Engineer: Which surface does this nanobody cover on its target, a bacterial ParE-like toxin domain from a type II toxin-antitoxin system?

Target: MKIFQMMRFKNYAKKLPRHFQQVVLDAVEDIMANPDAGELKKGDLAGFRVHKFTMGRQLILMAYKVENDSLVLYQAGPHENFYKNLKRYLKEIGG

Starting binder: EVQLQASGGGFVQPGGSLRLSCAASGYTNSILYVGWFRQAPGKEREFVSAISIPVGDLTYYADSVKGRFTISRDNSKNTVYLQMNSLRAEDTATYYCAPILRRPTRGGEPPYYYWGQGTQVTVSS

Computed backbone of the complex, before any changes:
Amino acid sequence: MKIFQMMRFKNYAKKLPRHFQQVVLDAVEDIMANPDAGELKKGDLAGFRVHKFTMGRQLILMAYKVENDSLVLYQAGPHENFYKNLKRYLKEIGG
Amino acid sequence: EVQLQASGGGFVQPGGSLRLSCAASGYTNSILYVGWFRQAPGKEREFVSAISIPVGDLTYYADSVKGRFTISRDNSKNTVYLQMNSLRAEDTATYYCAPILRRPTRGGEPPYYYWGQGTQVTVSS
Repeated sequence: MKIFQMMRFKNYAKKLPRHFQQVVLDAVEDIMANPDAGELKKGDLAGFRVHKFTMGRQLILMAYKVENDSLVLYQAGPHENFYKNLKRYLKEIGG
Repeated sequence: EVQLQASGGGFVQPGGSLRLSCAASGYTNSILYVGWFRQAPGKEREFVSAISIPVGDLTYYADSVKGRFTISRDNSKNTVYLQMNSLRAEDTATYYCAPILRRPTRGGEPPYYYWGQGTQVTVSS
């Protein structure tokens, strides 16, 4: 399975301290092992899955799709405004 | 698909240095880590070092090589390096690089690996 990082995900991960980068990478490992682990979304976010994990004391969401044997990582961040920010991002990259 | 090719082996004296290269051909976005492994005759293949690809430059080392070996990468050349310093006779082995889907220090069964040709490192007087 190929892995793609959308720019928003890549920029988020790059800014984290190294020990948190490891937490994010562990979450990616978990999804690679079980791509269906994330909650499948509906409506405006149809086709997206969201995986949740703890980083420090904070709950982090990670939005991804599985398409054509590829894992595409779109966004990670805290729950607050997560879906609003994701919908905005999708409009930006969809043009 | 991605293919990894190890090179840079040779003969060195104890205390010497070598740098191994792991060059990627094809596209590398199917790789979470590049790992170095080694196998001496009559022994099992053992983990040496690994570096993360998509997130950070997270590095991992077997205890037997910490402080002597340094893993690094050059994104412009799609190449991972293993700098081996203070080499010992016990480092003599065939060295392999391989794609890894789970960091070696995380518990559980390691993922399936595809092994290419290795490169021979011989440390002898």

Analyst: Mainly a helix running from R18 to the acidic D26, E29 and D30, plus the N-terminal strand. Numbering is sequential along each chain, not an antibody scheme. Every structure and outcome here is computed rather than measured.

Engineer: The first swap is L32Y, in CDR1. Binder L32 rests against target I3, E29 and M32. Is affinity predicted to rise or fall?

Analyst: It falls sharply, with no reliable pose predicted. Tyrosine may be too bulky for this largely hydrophobic spot.

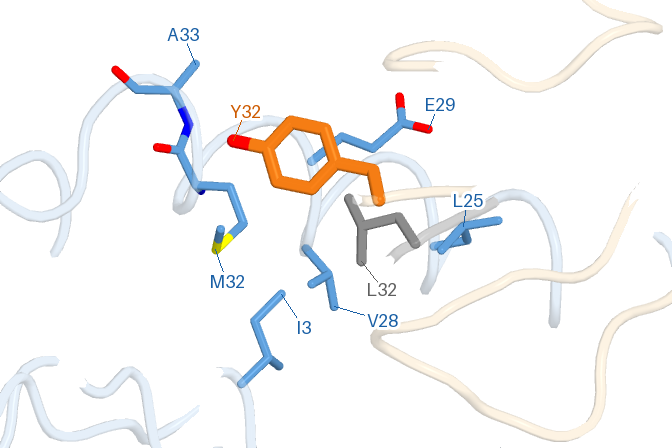
L32Y near target I3, E29 and M32, with the old side chain gray, the new one orange and target residues blue. Throughout, dashed lines are the polar contacts of just the one model drawn; the discussion ignores those that don't recur across predictions.

Engineer: Next, Y33E, D57M and R106Y. Binder Y33 touches target L25 and hydrogen-bonds to E29, D57's backbone bonds to R18, and R106 salt-bridges D26, E29 and D30. Does the modelled grip weaken or strengthen?

Analyst: It weakens greatly, leaving no trustworthy pose. Adding negative charge and removing positive charge beside an acidic patch probably both hurt, though neither is isolated.

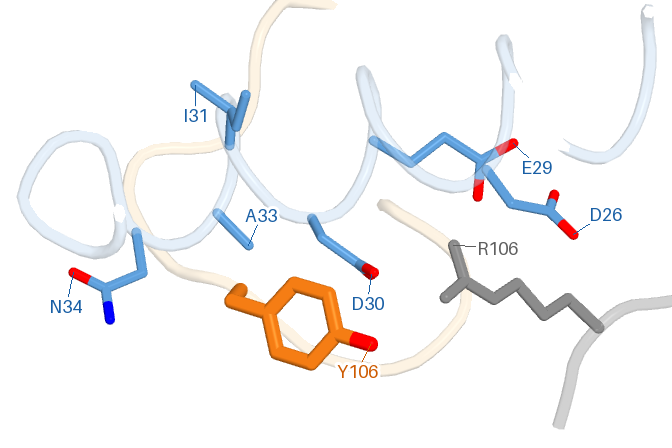
R106Y overlaid on the parent's pose, near target D26, E29 and D30.

Engineer: Would I regret ordering G56L, D57P and R103Y? Binder G56 grazes target Q21, D57 bonds to R18, and R103 contacts Q22 and pairs with D26.

Analyst: Probably; predicted binding is far worse and the pose uncertain. Proline could distort CDR2 and tyrosine cannot form the salt bridge, but the effects are inseparable.

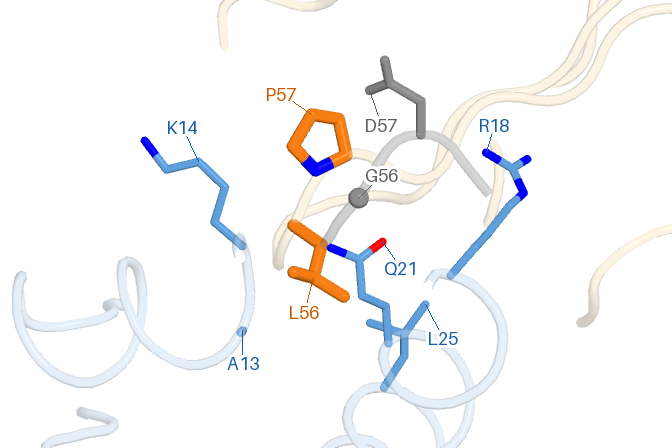
G56L and D57P near target R18, Q21 and L25.

Engineer: Are S30L, Y33E and G56Y favourable together? Binder S30 brushes target M1, K2 and I3, Y33 holds L25 and E29, and G56 skims Q21.

Analyst: Strongly unfavourable in the prediction, with no dependable pose. Glutamate facing target E29 is again a suspect, so G56Y cannot be judged alone.

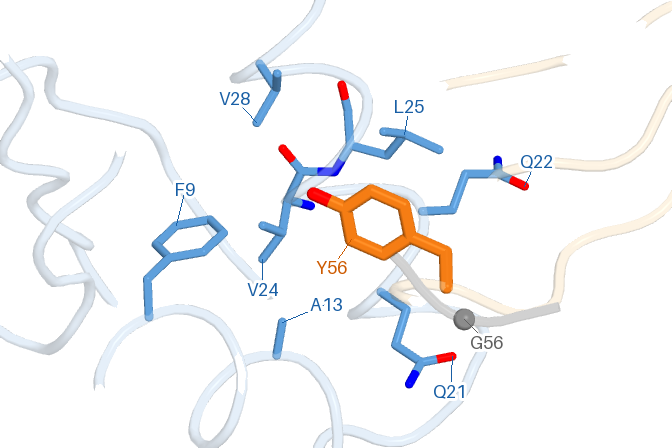
G56Y overlaid on the parent's pose, near target F9, A13 and L25.

Engineer: How does L32R affect the computed favourability of binding, replacing the leucine against target I3, E29 and M32?

Analyst: It drops steeply, and no convincing pose emerges. Despite nearby E29, the site probably resists burying a long, charged side chain.

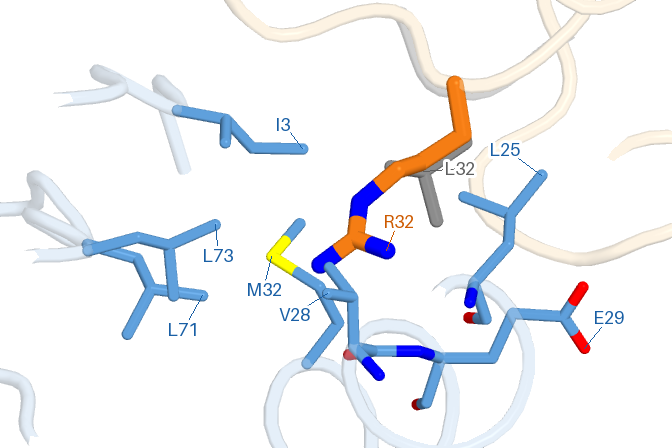
L32R overlaid on the parent's pose, near target I3, E29 and M32.

Engineer: Take L32F, Y33E and L58W. Binder L32 and Y33 both meet target E29, while L58 lies on R18, Q21 and Q22. Is affinity gained or lost?

Analyst: A large loss is predicted, again without a credible pose. Larger rings might crowd the interface, but Y33E confounds that reading.

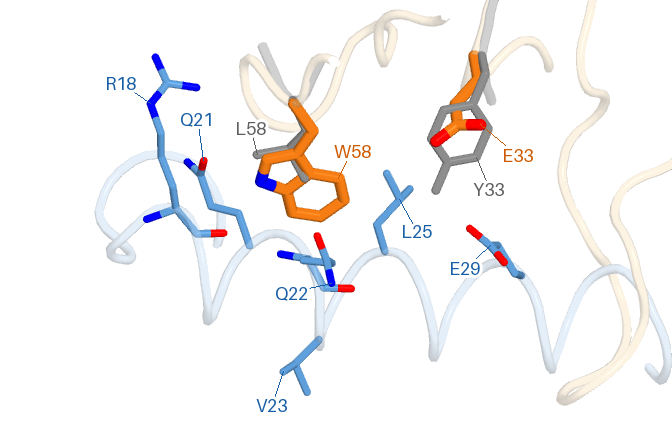
L58W and Y33E overlaid on the parent's pose, near target R18, Q22 and E29.

Engineer: What does Y33L alone do to the grip? The tyrosine contacts target L25 and hydrogen-bonds to E29.

Analyst: The modelled grip is much weaker and the pose unresolved. Leucine brings no charge, so losing the ring and hydroxyl seems damaging in itself.

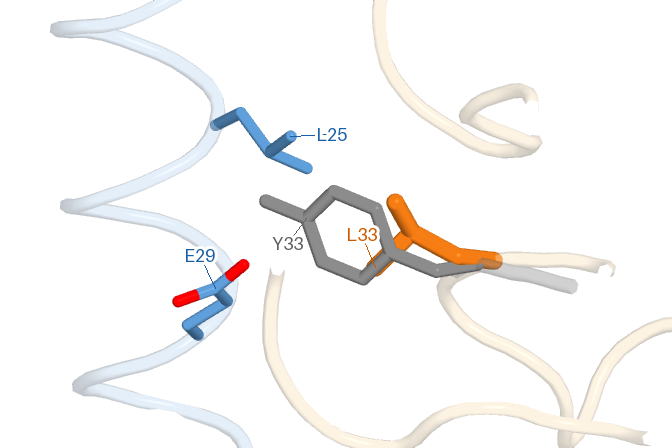
Y33L near target L25 and E29.

Engineer: Is G56F an order I'd regret? That glycine only grazes target Q21.

Analyst: No, predicted binding improves, and this becomes the parent. F56 nestles among target F9, A13, Q21, V24 and L25, apparently filling a hydrophobic hollow that glycine leaves empty. Binder L32 now reaches V28, V55 reaches K10 and Y60 bonds to Q22, although backbone bonds to target I3 and Q5 disappear.

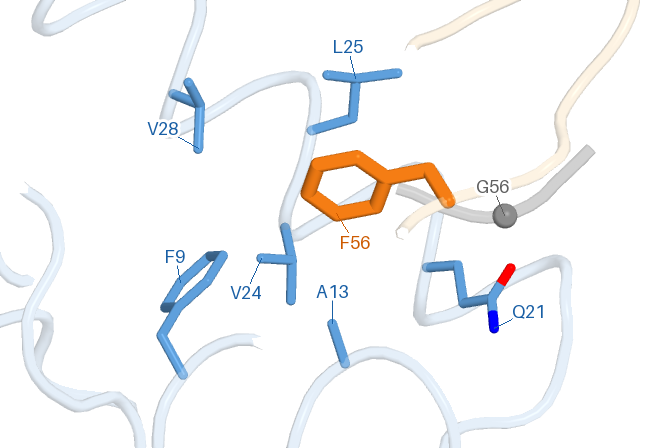
G56F near target F9, A13, Q21, V24 and L25.

Engineer: Is R103T favourable or unfavourable? In this parent, R103 salt-bridges target D26 and E29.

Analyst: Unfavourable, as computed. Threonine makes a backbone hydrogen bond to E29, but the salt bridges vanish, suggesting that positive charge matters here.

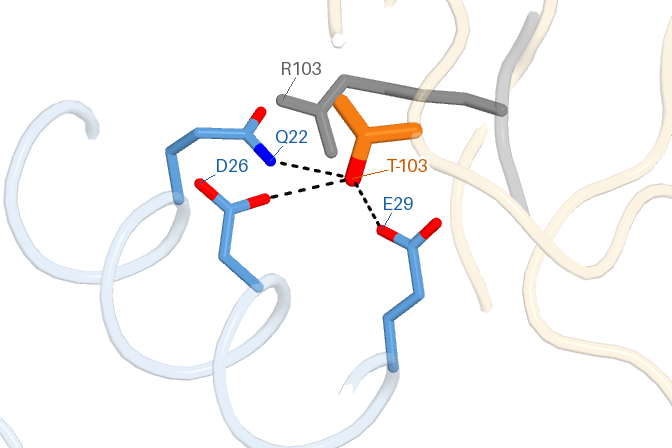
R103T near target Q22, D26 and E29.

Engineer: Binder L101, in CDR3, leans on target M32. How does L101Y affect the favourability of binding?

Analyst: It is essentially unaffected in the prediction, so the parent stays. Tyrosine also contacts M32, and its extra size seems to offer little.

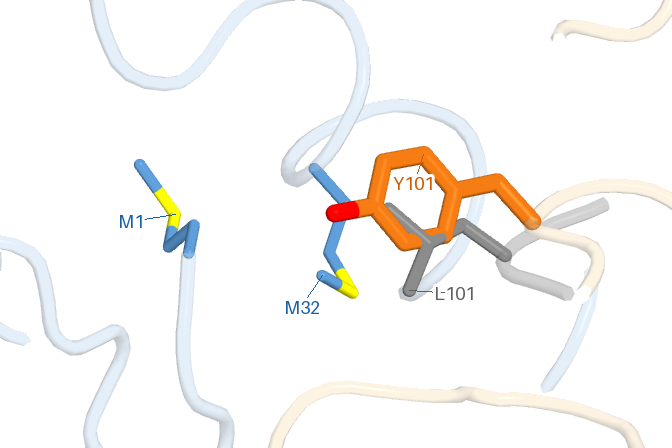
L101Y near target M1 and M32.

Engineer: Do N29D, F56G and L101Y gain or lose affinity? Binder N29 brushes target I3 and Q5, F56 occupies the hollow, and L101 touches M32.

Analyst: They lose predicted affinity. D29 only skims I3, Y101 skims E29, and G56 skims Q21. Emptying the hollow is the likeliest cause, given the earlier G56F round, though N29D may contribute.

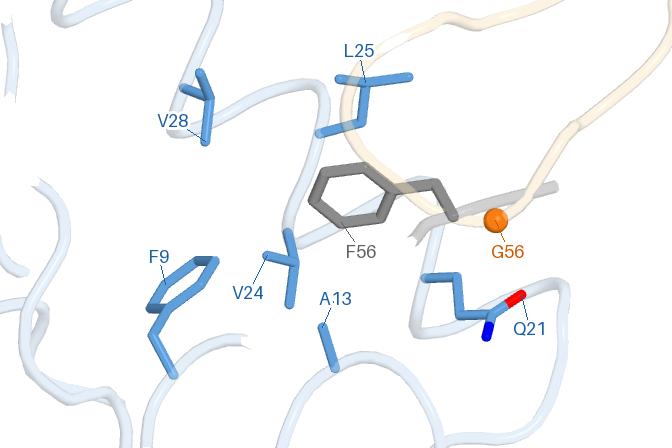
F56G near target F9, A13, V24 and L25.

Engineer: Do I31V, L32G and R106K strengthen or weaken the grip? Binder I31 grazes target I3, L32 contacts I3, V28 and E29, and R106 bridges the acidic patch.

Analyst: They weaken the modelled grip severely, with no reliable pose. Glycine strips away leucine's packing, and lysine may not reproduce arginine's network; either could be responsible.

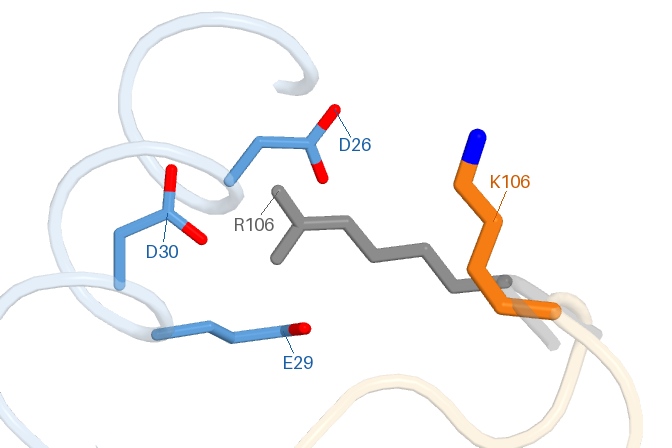
R106K overlaid on the parent's pose, near target D26, E29 and D30.

Engineer: Would I regret G107R? Binder G107 has no stable target contact.

Analyst: Not really; predicted binding is about level, and the parent stays. The arginine finds no lasting partner either, so extra charge probably needs the right placement.

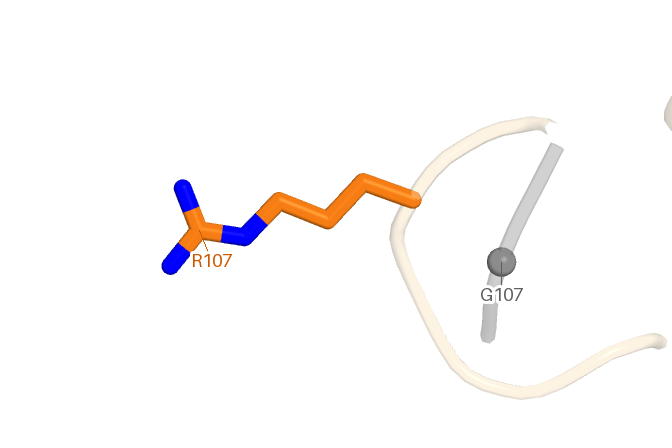
G107R, with no target residue close enough to draw.

Engineer: Are R102H, R103E and R106T favourable? Binder R102 rests on target E29, while R103 and R106 form salt bridges with the acidic patch.

Analyst: Highly unfavourable, by prediction. H102 hydrogen-bonds to E29, but E103 sits near the like-charged D26, T106 disengages, and Y33 loses E29. Together the swaps appear to dismantle the charge complementarity.

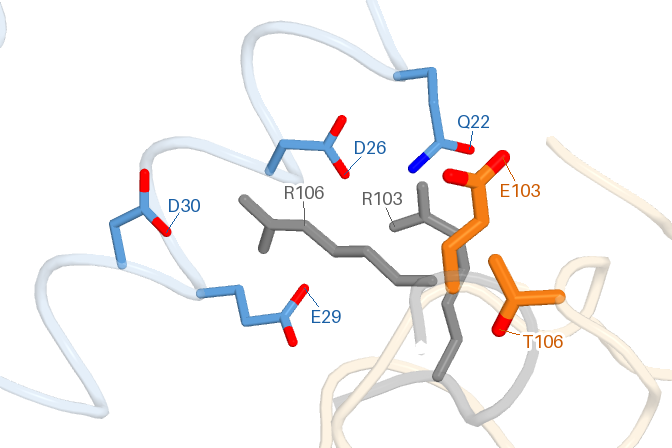
R103E and R106T near target D26, E29 and D30.

Engineer: How does favourability respond to I31P, L101Y and R103K? Binder I31 brushes target I3, L101 touches M32, and R103 pairs with D26 and E29.

Analyst: Computed favourability goes up, making this the parent. K103 keeps the D26 salt bridge and adds a backbone bond to E29, Y101 grazes E29, and P31 has no steady contact. Proline might stiffen CDR1, but no single swap can take the credit.

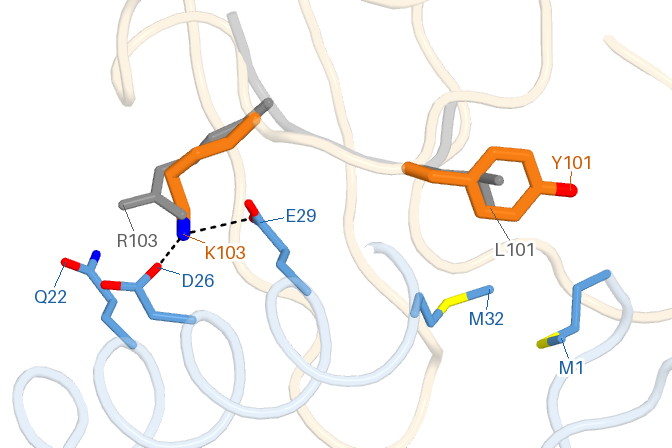
R103K and L101Y near target D26, E29 and M32.

Engineer: Do V34M, E109S and Y113E gain or lose affinity? None of those binder residues contacts the target consistently.

Analyst: They gain predicted affinity and are carried forward. The replacements make no steady contact either, but binder T28 gains a backbone bond to target M1, and R102 a salt bridge to D30. The effect is presumably indirect; the contacts don't reveal which swap matters.

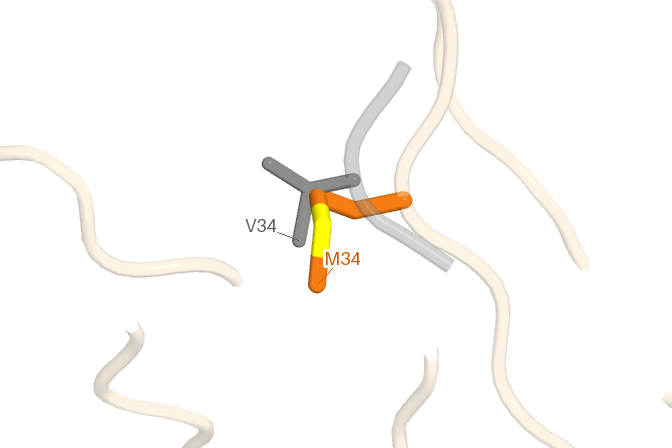
V34M, with no target residue close enough to draw.

Engineer: Which design comes out best overall?

Analyst: That one, carrying I31P, V34M, G56F, L101Y, R103K, E109S and Y113E. Its interface is confidently modelled, and its predicted binding is far better than the starting design's.

Final binder: EVQLQASGGGFVQPGGSLRLSCAASGYTNSPLYMGWFRQAPGKEREFVSAISIPVFDLTYYADSVKGRFTISRDNSKNTVYLQMNSLRAEDTATYYCAPIYRKPTRGGSPPYEYWGQGTQVTVSS

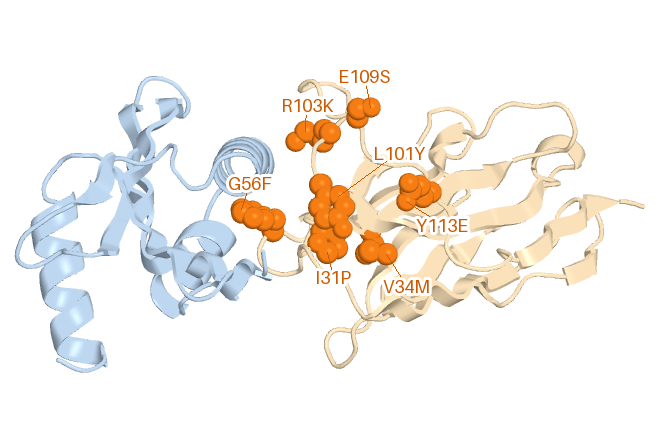
The final complex, with the target pale blue, the binder pale orange and side chains that differ from the start as orange spheres.

Engineer: What does this target want from a binder?

Analyst: The predictions favor hydrophobic packing alongside well-placed positive charge. On the binder, keep phenylalanine at 56 for the hollow around target F9 and V24, leucine at 32 against I3 and V28, and tyrosine at 33 for L25 and E29. Offer the D26, E29 and D30 patch arginines at 102 and 106 and lysine or arginine at 103. In support, binder residues 27 to 30 hydrogen-bond to the target's N-terminal strand, while L58 and Y60 cover Q22.

Avoid bulky or charged replacements at 32, losing the tyrosine at 33, emptying the hollow, and removing positive charge or adding acids opposite the acidic patch.